Designing a minibinder against a Bacillota Rho guanine nucleotide exchange factor

The target is a Rho guanine nucleotide exchange factor from Bacillota, or possibly one domain of it: MTKDVLVSISGLHQDAMSDLTEENEPIEVVTPASYYCRNGKHYVIYDELMEGTPGVTKNQIKISGDNSLEIIKRGLSNSHMVFEKNRKNLTYYQTPYGQMLVGVSTKNMEVKVTEKNIDVSLDYELDVNHEPMADCTIKMNIVSRSAGDFSLDLS

The starting binder is a 64-residue miniprotein: SKKRKKAISYLLRLLIHGPNAKSGDEEVTLADYIEARKIILDYVEERKKKKKKKSKGGRRRRRN

Co-folded model of the target and the binder:
């Protein structure tokens, strides 16, 4: 893995109150990020900007083996999502219009690490204030980049 | 519902994907995120009222 990476995160969700299986448009983002490995754990850091708001949110993804994935946001928005294999984790999300208790029950987690790629697949159930909201899937790819890769893409 | 499905999508953007994520929708504003939070919190409150009303009704009507 190189220091400079490209992060791709794709998510699907199905409303917990609906049994109808309609194809949902995935929620997708692709962003450049910084990667490092420490004590056998993978860390990915990038900034998030929302147009029309001052300042930034610093986003950190932490992957610990094939057992847990954390998404930590600090700045304009503050949250700490924890996906822990076969466990439920609760996170308070503070908003100007009220507080939400967000629960994630991680049903499955798969992590594949190669020399240039980290691929994560997560299945989880989402709750808000103890009410079921959705059944969700995340697919994440973290791929190594180098300065020379851009020159080769241009040829 | 379609509104609730979209509200869940916006919540997942706030917590996971970030504000620049895309899902067939072209423009997502701060107002959209605020509306999504209201829809979710209203739904949660409606569910709590249903559970509380059902429990109270059952107990009070049995013997008194």

The site is formed mainly by the target's β-strands and the loops beside them. The binder's first helix lies against a largely hydrophobic surface that includes target Ile27, Ile71, Met81, Phe83, Tyr93, Val102 and Ile138, with His13 alongside. Its second helix runs past target Met50, Thr95, Tyr97, Met100 and Val128 toward Glu131, and the connecting loop meets the target around Glu28 and Leu49.

All structures and effects on binding described here are computed rather than measured. Each design is made from the baseline, meaning the best design so far, and is compared with it.

Design 1. Arg13Met and Arg62Lys together give a predicted gain. In the first helix, the binder's Arg13 only grazes target Ile27, whereas methionine packs against it, and binder Ser9 now touches Ile27 and hydrogen bonds to target His13. Some hydrogen bonds from the binder's loop are lost. Position 62, near the end of the second helix, has no lasting contact with either side chain. A nonpolar partner for Ile27 is thus the likelier explanation, though the pairing leaves that unproven. Both edits enter the baseline.

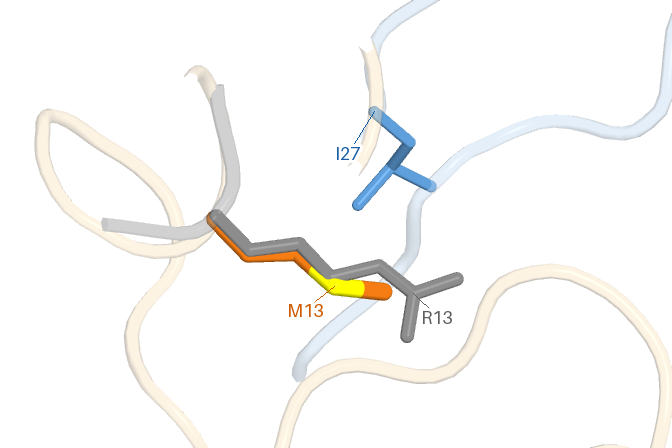
Arg13Met beside target Ile27, with the old side chain in gray, the new one in orange and the target's residues in blue. In every panel, a dashed line is a polar contact in that particular model; the text counts only contacts that most of the models share.

Design 2. Leu12Phe with Arg47Ala brings a large predicted loss. The binder's Leu12, in the first helix, rests on target His13 and Ile27. Phenylalanine also reaches target Gly11, Leu12, Cys136 and Ile138, but neighboring binder residues lose some of their packing, as though the ring displaces the helix. In the second helix, alanine still touches target Glu131 but has no charge to offer it. Either edit could be responsible, and neither is kept.

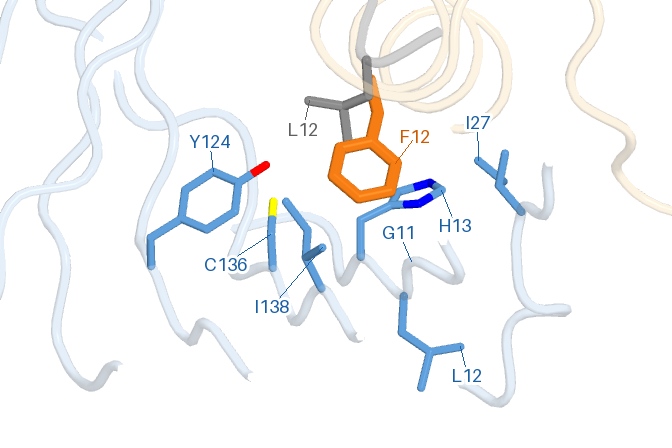
Leu12Phe among target Gly11, Leu12, His13, Ile27, Cys136 and Ile138.

Design 3. Lys51Arg leaves predicted binding about the same. This position in the binder's second helix forms a salt bridge with target Glu131 before and after the edit. Either positive side chain seems able to do the job, and the baseline retains lysine.

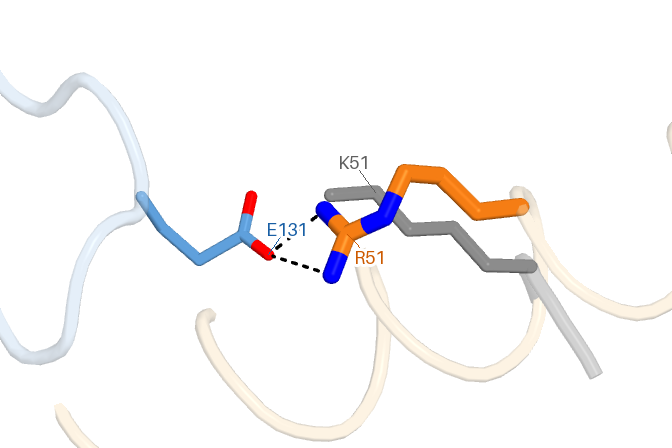
Lys51Arg with target Glu131.

Design 4. Leu15Asn produces a large predicted loss. From the binder's first helix, Leu15 packs on target Met81, Tyr93 and Val102. Asparagine is similar in size and touches the same residues, but its amide gives up favorable interactions with water and finds no hydrogen bond on the target in return. That probably explains the cost, along with binder Ile8 slipping off target Met133 and Ala134. Leucine stays.

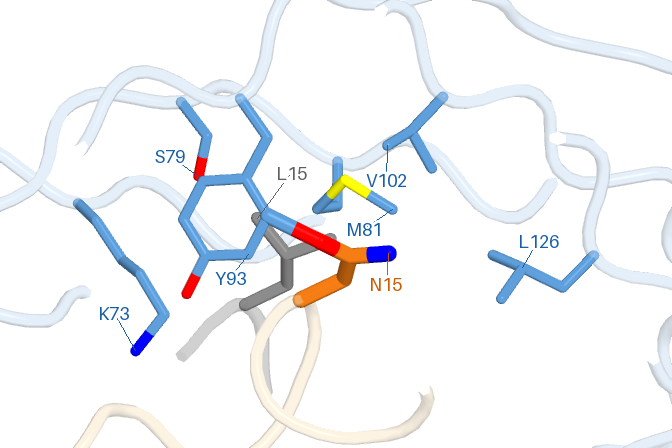
Leu15Asn facing target Met81, Tyr93 and Val102.

Design 5. Combining Ile16Gly and Leu41Ala results in a large predicted loss. In the baseline, the binder's Ile16 (first helix) packs on target Ile71, Phe83 and Ile138 and makes a backbone hydrogen bond to Lys73, while its Leu41 (second helix) covers target Met100. The edits strip hydrophobic surface from both helices, and glycine also tends to destabilize a helix. The binder can no longer be placed reliably on the target, so there are no new contacts to interpret, and the damage cannot be divided between the edits. Both are dropped.

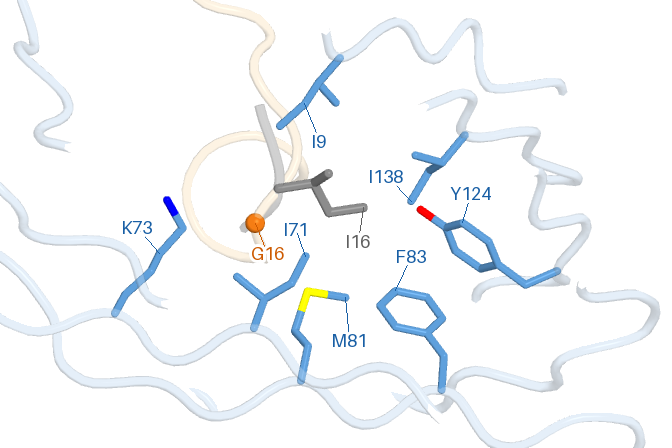
The Ile16Gly position with target Ile71, Lys73, Phe83 and Ile138.

Design 6. With Met13Ser, the result is a predicted loss. The binder's methionine packs on target Ile27, which the short, polar serine scarcely reaches. Arginine also made poor contact here, so this single edit supports the idea that position 13 benefits from a side chain both long and nonpolar. Methionine remains.

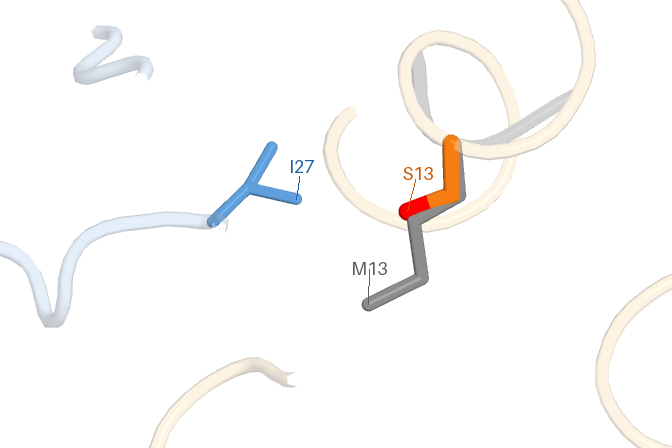
Met13Ser next to target Ile27.

Design 7. Leu41His leads to a predicted loss. Histidine leans on target Tyr97 and gives up the contact that the binder's leucine makes with Met100. The first helix is affected too, with binder Lys5 losing its hold on target His13 and Asn24. A polar ring is probably a poorer partner than leucine for the hydrophobic methionine, and the edit is discarded.

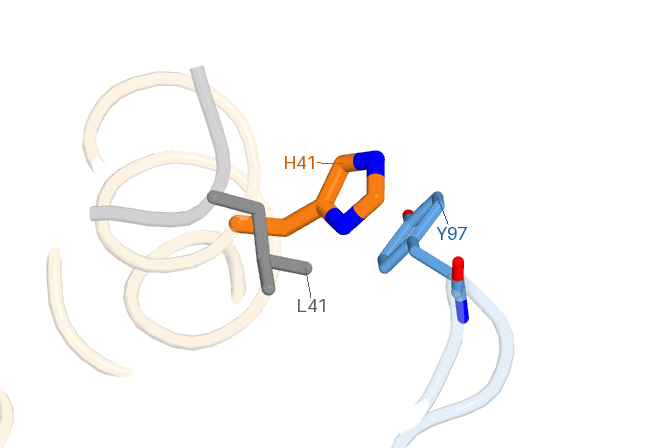
Leu41His near target Tyr97, with the old binder laid onto the new pose.

Design 8. Arg37Asp yields a predicted gain. In the second helix, the binder's Arg37 hydrogen bonds to the backbone of target Tyr97 and packs on Met100. Aspartate gives up that bond and packs on Thr95 and Met100. Around it, binder Ile34 now meets target Pro96, and binder Lys38 and Leu41 meet Tyr97. No salt bridge to the target appears, so a reasonable inference is that the shorter side chain lets the helix settle against this target loop. Asp37 joins the baseline.

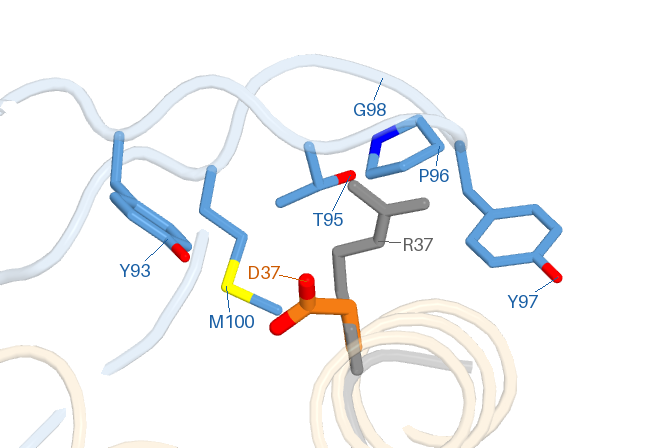
Arg37Asp beside target Tyr93, Thr95, Pro96, Tyr97 and Met100.

Design 9. Lys5Arg and Tyr33Arg amount to a predicted loss. Early in the binder's first helix, Arg5 keeps lysine's hydrogen bond to target Asn24 and trades packing on His13 for a backbone hydrogen bond. In the second helix, Arg33 still touches target Met50, but a charged side chain now replaces an aromatic ring against that nonpolar residue. This may be the costly edit, although the pair cannot settle the matter. Neither is carried forward.

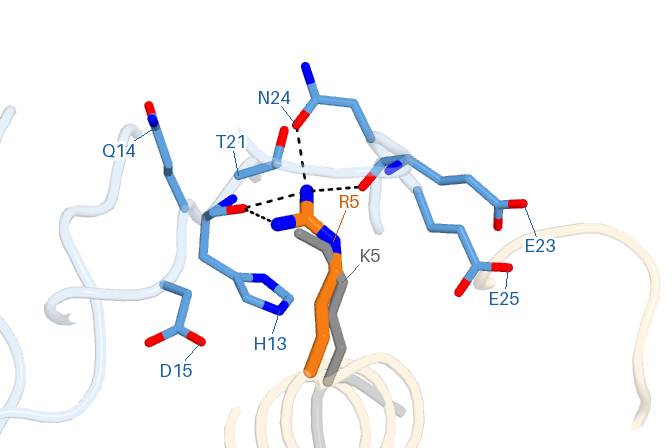
Lys5Arg near target His13, Asp15 and Asn24.

Design 10. A design carrying Leu15Phe and Lys38Ala shows a predicted loss. The binder's Phe15 meets the same target residues as leucine, namely Met81, Tyr93 and Val102, and its Ala38 still touches target Tyr97. Next to the new ring, however, binder Ile16 loses its backbone hydrogen bond to target Lys73. The ring may be too bulky, or the trimmed lysine may cover Tyr97 less well. The baseline is unchanged.

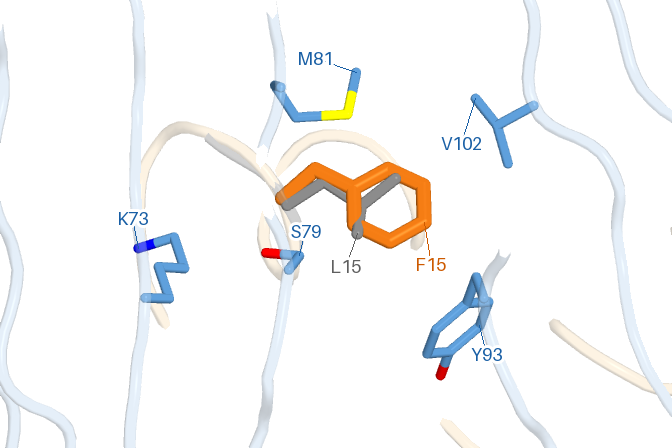
Leu15Phe with target Lys73, Met81, Tyr93 and Val102.

Design 11. Leu12Ser causes a large predicted loss. The binder's serine gains a hydrogen bond to target His13 but no longer reaches Ile27. Farther along the helix, binder Ile16 loses its bond to target Lys73, and binder His17 comes away from target Ser10. The new hydrogen bond appears to be poor compensation for leucine's hydrophobic packing, so Leu12 stays.

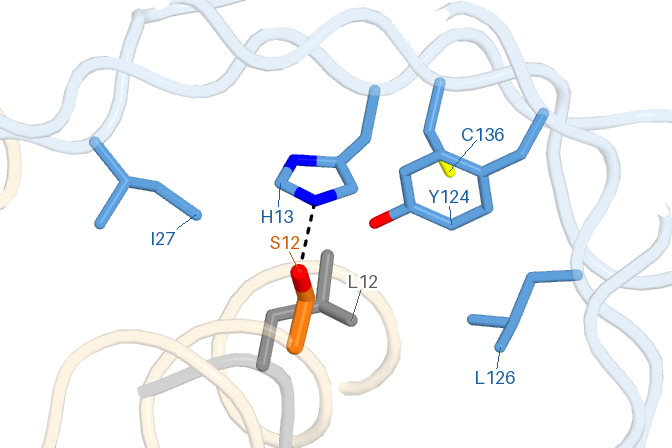
Leu12Ser with target His13, Ile27 and Cys136.

Design 12. His17Tyr makes no appreciable predicted difference. At the end of the binder's first helix, tyrosine keeps histidine's contacts with target Ile9, Ser10 and Ile27 and adds Gly11. Elsewhere, the salt bridge from binder Arg47 to target Glu131 drops out. Either ring seems to suit this stretch of strand, and histidine is retained.

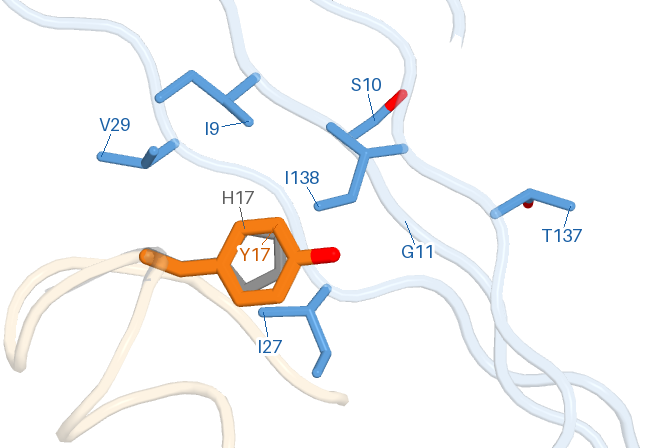
His17Tyr over target Ile9, Ser10, Gly11 and Ile27.

Design 13. Ser9Thr and Lys51Arg are predicted to be roughly neutral. In the binder's first helix, threonine preserves serine's hydrogen bond to target His13 and its contact with Ile27. It adds packing on His13, while binder Lys5 loses its own, so the changes may offset each other. Arg51 again pairs with target Glu131. Neither edit is adopted.

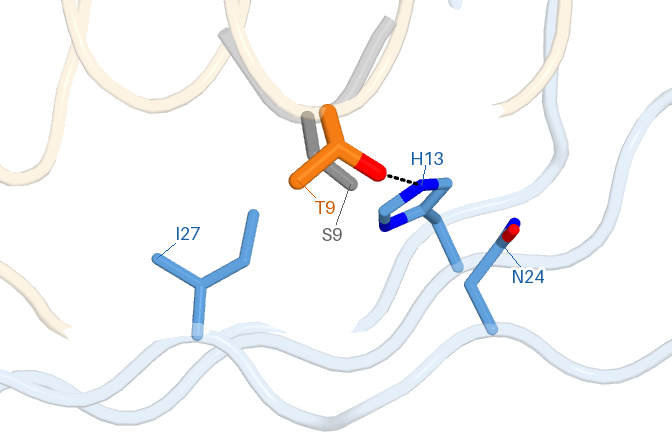
Ser9Thr with target His13, Asn24 and Ile27.

Design 14. Pairing His17Tyr with Lys51Arg leaves the prediction essentially level. The binder's Tyr17 once more extends to target Gly11, and its Arg51 maintains the salt bridge to target Glu131. Each edit was neutral alone, and combining them uncovers no hidden benefit. The baseline stands.

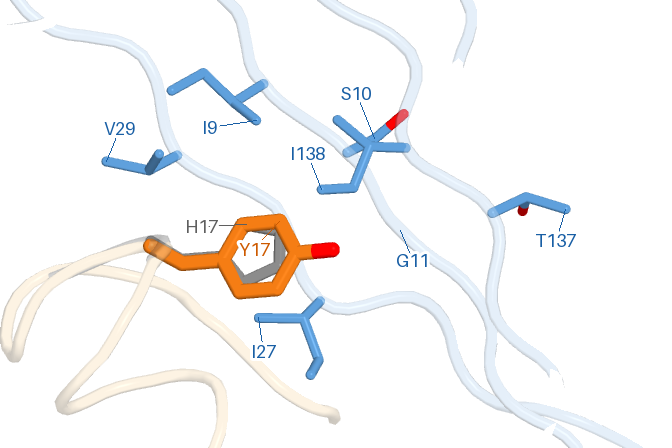
His17Tyr alongside target Ile9, Ser10, Gly11 and Ile27.

Design 15. For Leu14Thr, predicted binding hardly moves. The binder's Leu14 only brushes target Met50, Lys73 and Tyr93, and threonine packs on Tyr93. Unlike Leu12 and Leu15 in the same helix, this leucine can give way to a smaller, more polar residue, probably because it contributes little packing to begin with. The edit is not kept.

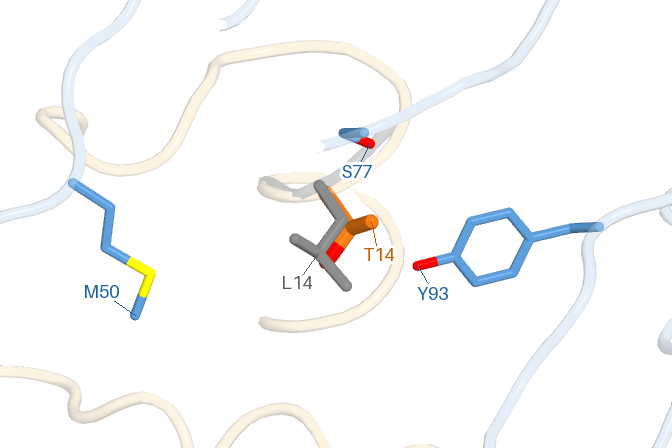
Leu14Thr near target Met50, Ser77 and Tyr93.

Design 16. Lys22Leu and Lys48Tyr bring neither a predicted gain nor a loss. Position 22 in the binder's loop hydrogen bonds to target Glu28 backbone to backbone, which leucine does just as lysine did. Position 48, in the second helix, makes no persistent contact in either form. Neither side chain seems to matter much to the interface, and both lysines remain.

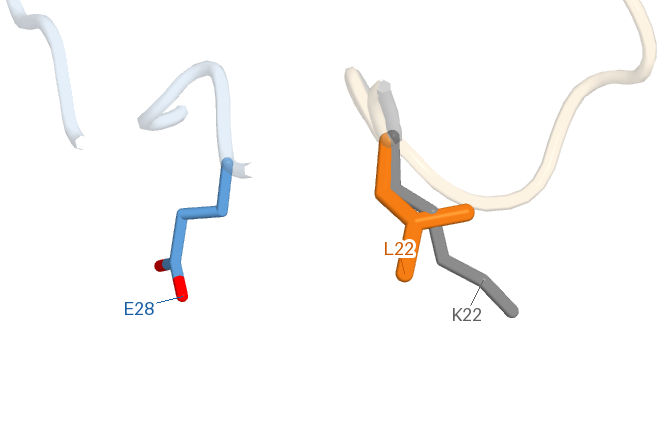
Lys22Leu beside target Glu28.

Design 17. Ser9Thr on its own has no clear predicted effect. The binder's threonine again keeps the hydrogen bond to target His13 and packs on His13 and Ile27. Binder Lys5 loses its packing on His13 and picks up a salt bridge to target Glu22. The hydroxyl shared by serine and threonine may be what counts, with little to gain from the extra methyl group. Serine stays.

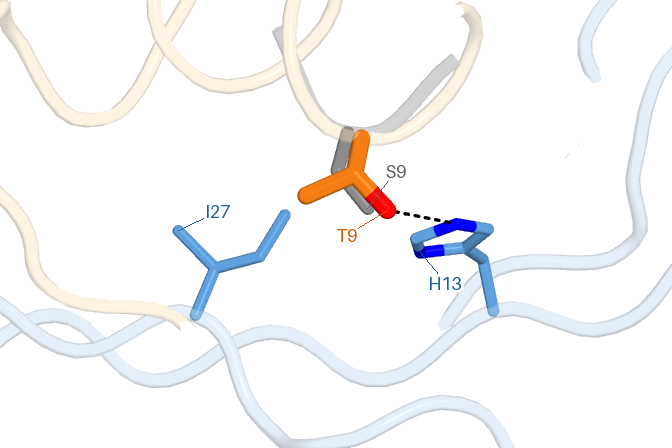
Ser9Thr next to target His13 and Ile27.

Design 18. From Leu12Tyr comes a large predicted loss. Tyrosine retains contact with target His13 and Ile27 and reaches Gly11 and Cys136, but binder Lys5 and Ile8 stop packing on His13, and binder Ser9 leaves Ile27. This resembles the disturbance seen with phenylalanine, now without a second edit. Together with the serine result, it suggests a space that leucine fills well, where a ring crowds the helix and a small side chain leaves a gap. The edit is rejected.

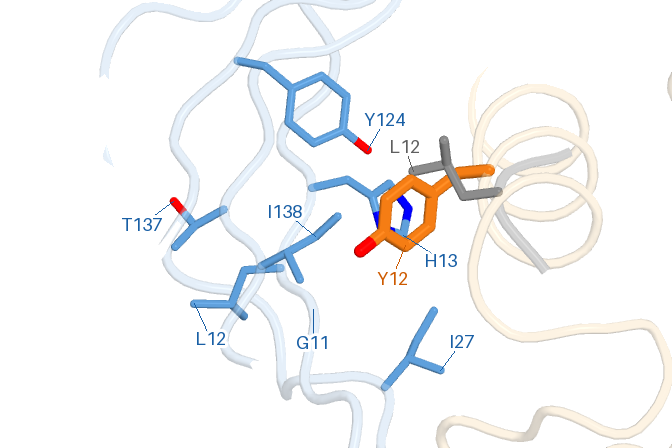
Leu12Tyr among target Gly11, Leu12, His13, Ile27 and Ile138.

Design 19. Lys5Arg with Ser9Thr finishes about even with the baseline in predicted binding. The binder's Arg5 trades lysine's packing on target His13 and hydrogen bond to Asn24 for a salt bridge to Glu22 and hydrogen bonds involving the backbone at His13 and Glu23. Thr9 behaves as before. Since arginine is tolerated here, Tyr33Arg becomes the likelier cause of the loss in design 9. Neither edit is retained.

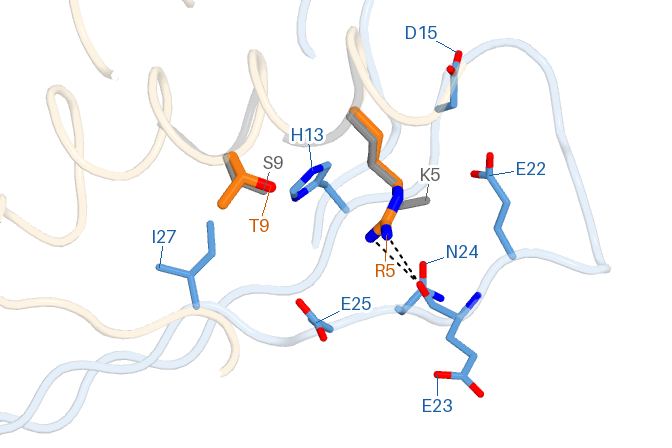
Lys5Arg and Ser9Thr with target His13, Glu22, Glu23, Asn24 and Ile27.

The best overall is design 8, which carries Arg13Met, Arg37Asp and Arg62Lys. It has a confidently modelled interface and shows a large predicted gain over the starting binder.

Its sequence is: SKKRKKAISYLLMLLIHGPNAKSGDEEVTLADYIEADKIILDYVEERKKKKKKKSKGGRRRKRN

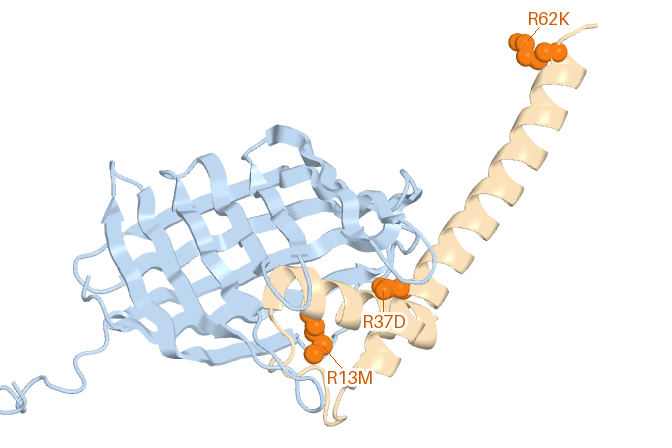
The whole final complex, with the target in pale blue, the binder in pale orange and the side chains that differ from the start as orange spheres.

For this target, the predictions favor closely fitting aliphatic side chains on the binder's first helix: Leu12 against target His13 and Ile27, and Leu15 against target Met81, Tyr93 and Val102. They favor methionine over serine at position 13, near Ile27. Binder Ile16 appears to anchor the helix on target Ile71, Phe83 and Ile138, though it was changed only alongside another edit.

On the second helix, the predictions favor aspartate over arginine at position 37, beside the target's Thr95 to Tyr97 loop, and leucine at 41 against Met100. Keeping the Tyr33 ring on target Met50 also looks prudent, on less direct evidence.

Other positions allow more freedom. Modelled binding is much the same with serine or threonine at 9, histidine or tyrosine at 17, and lysine or arginine at 5 and 51, and the edits tried at 14, 22 and 48 make little difference. The predictions argue against small polar residues at 12, 13 and 15, aromatic rings at 12 and perhaps 15, histidine at 41, and trimming 16 and 41 together. They reward side chains that fit while preserving their neighbors' packing, more than side chains that simply touch more of the target.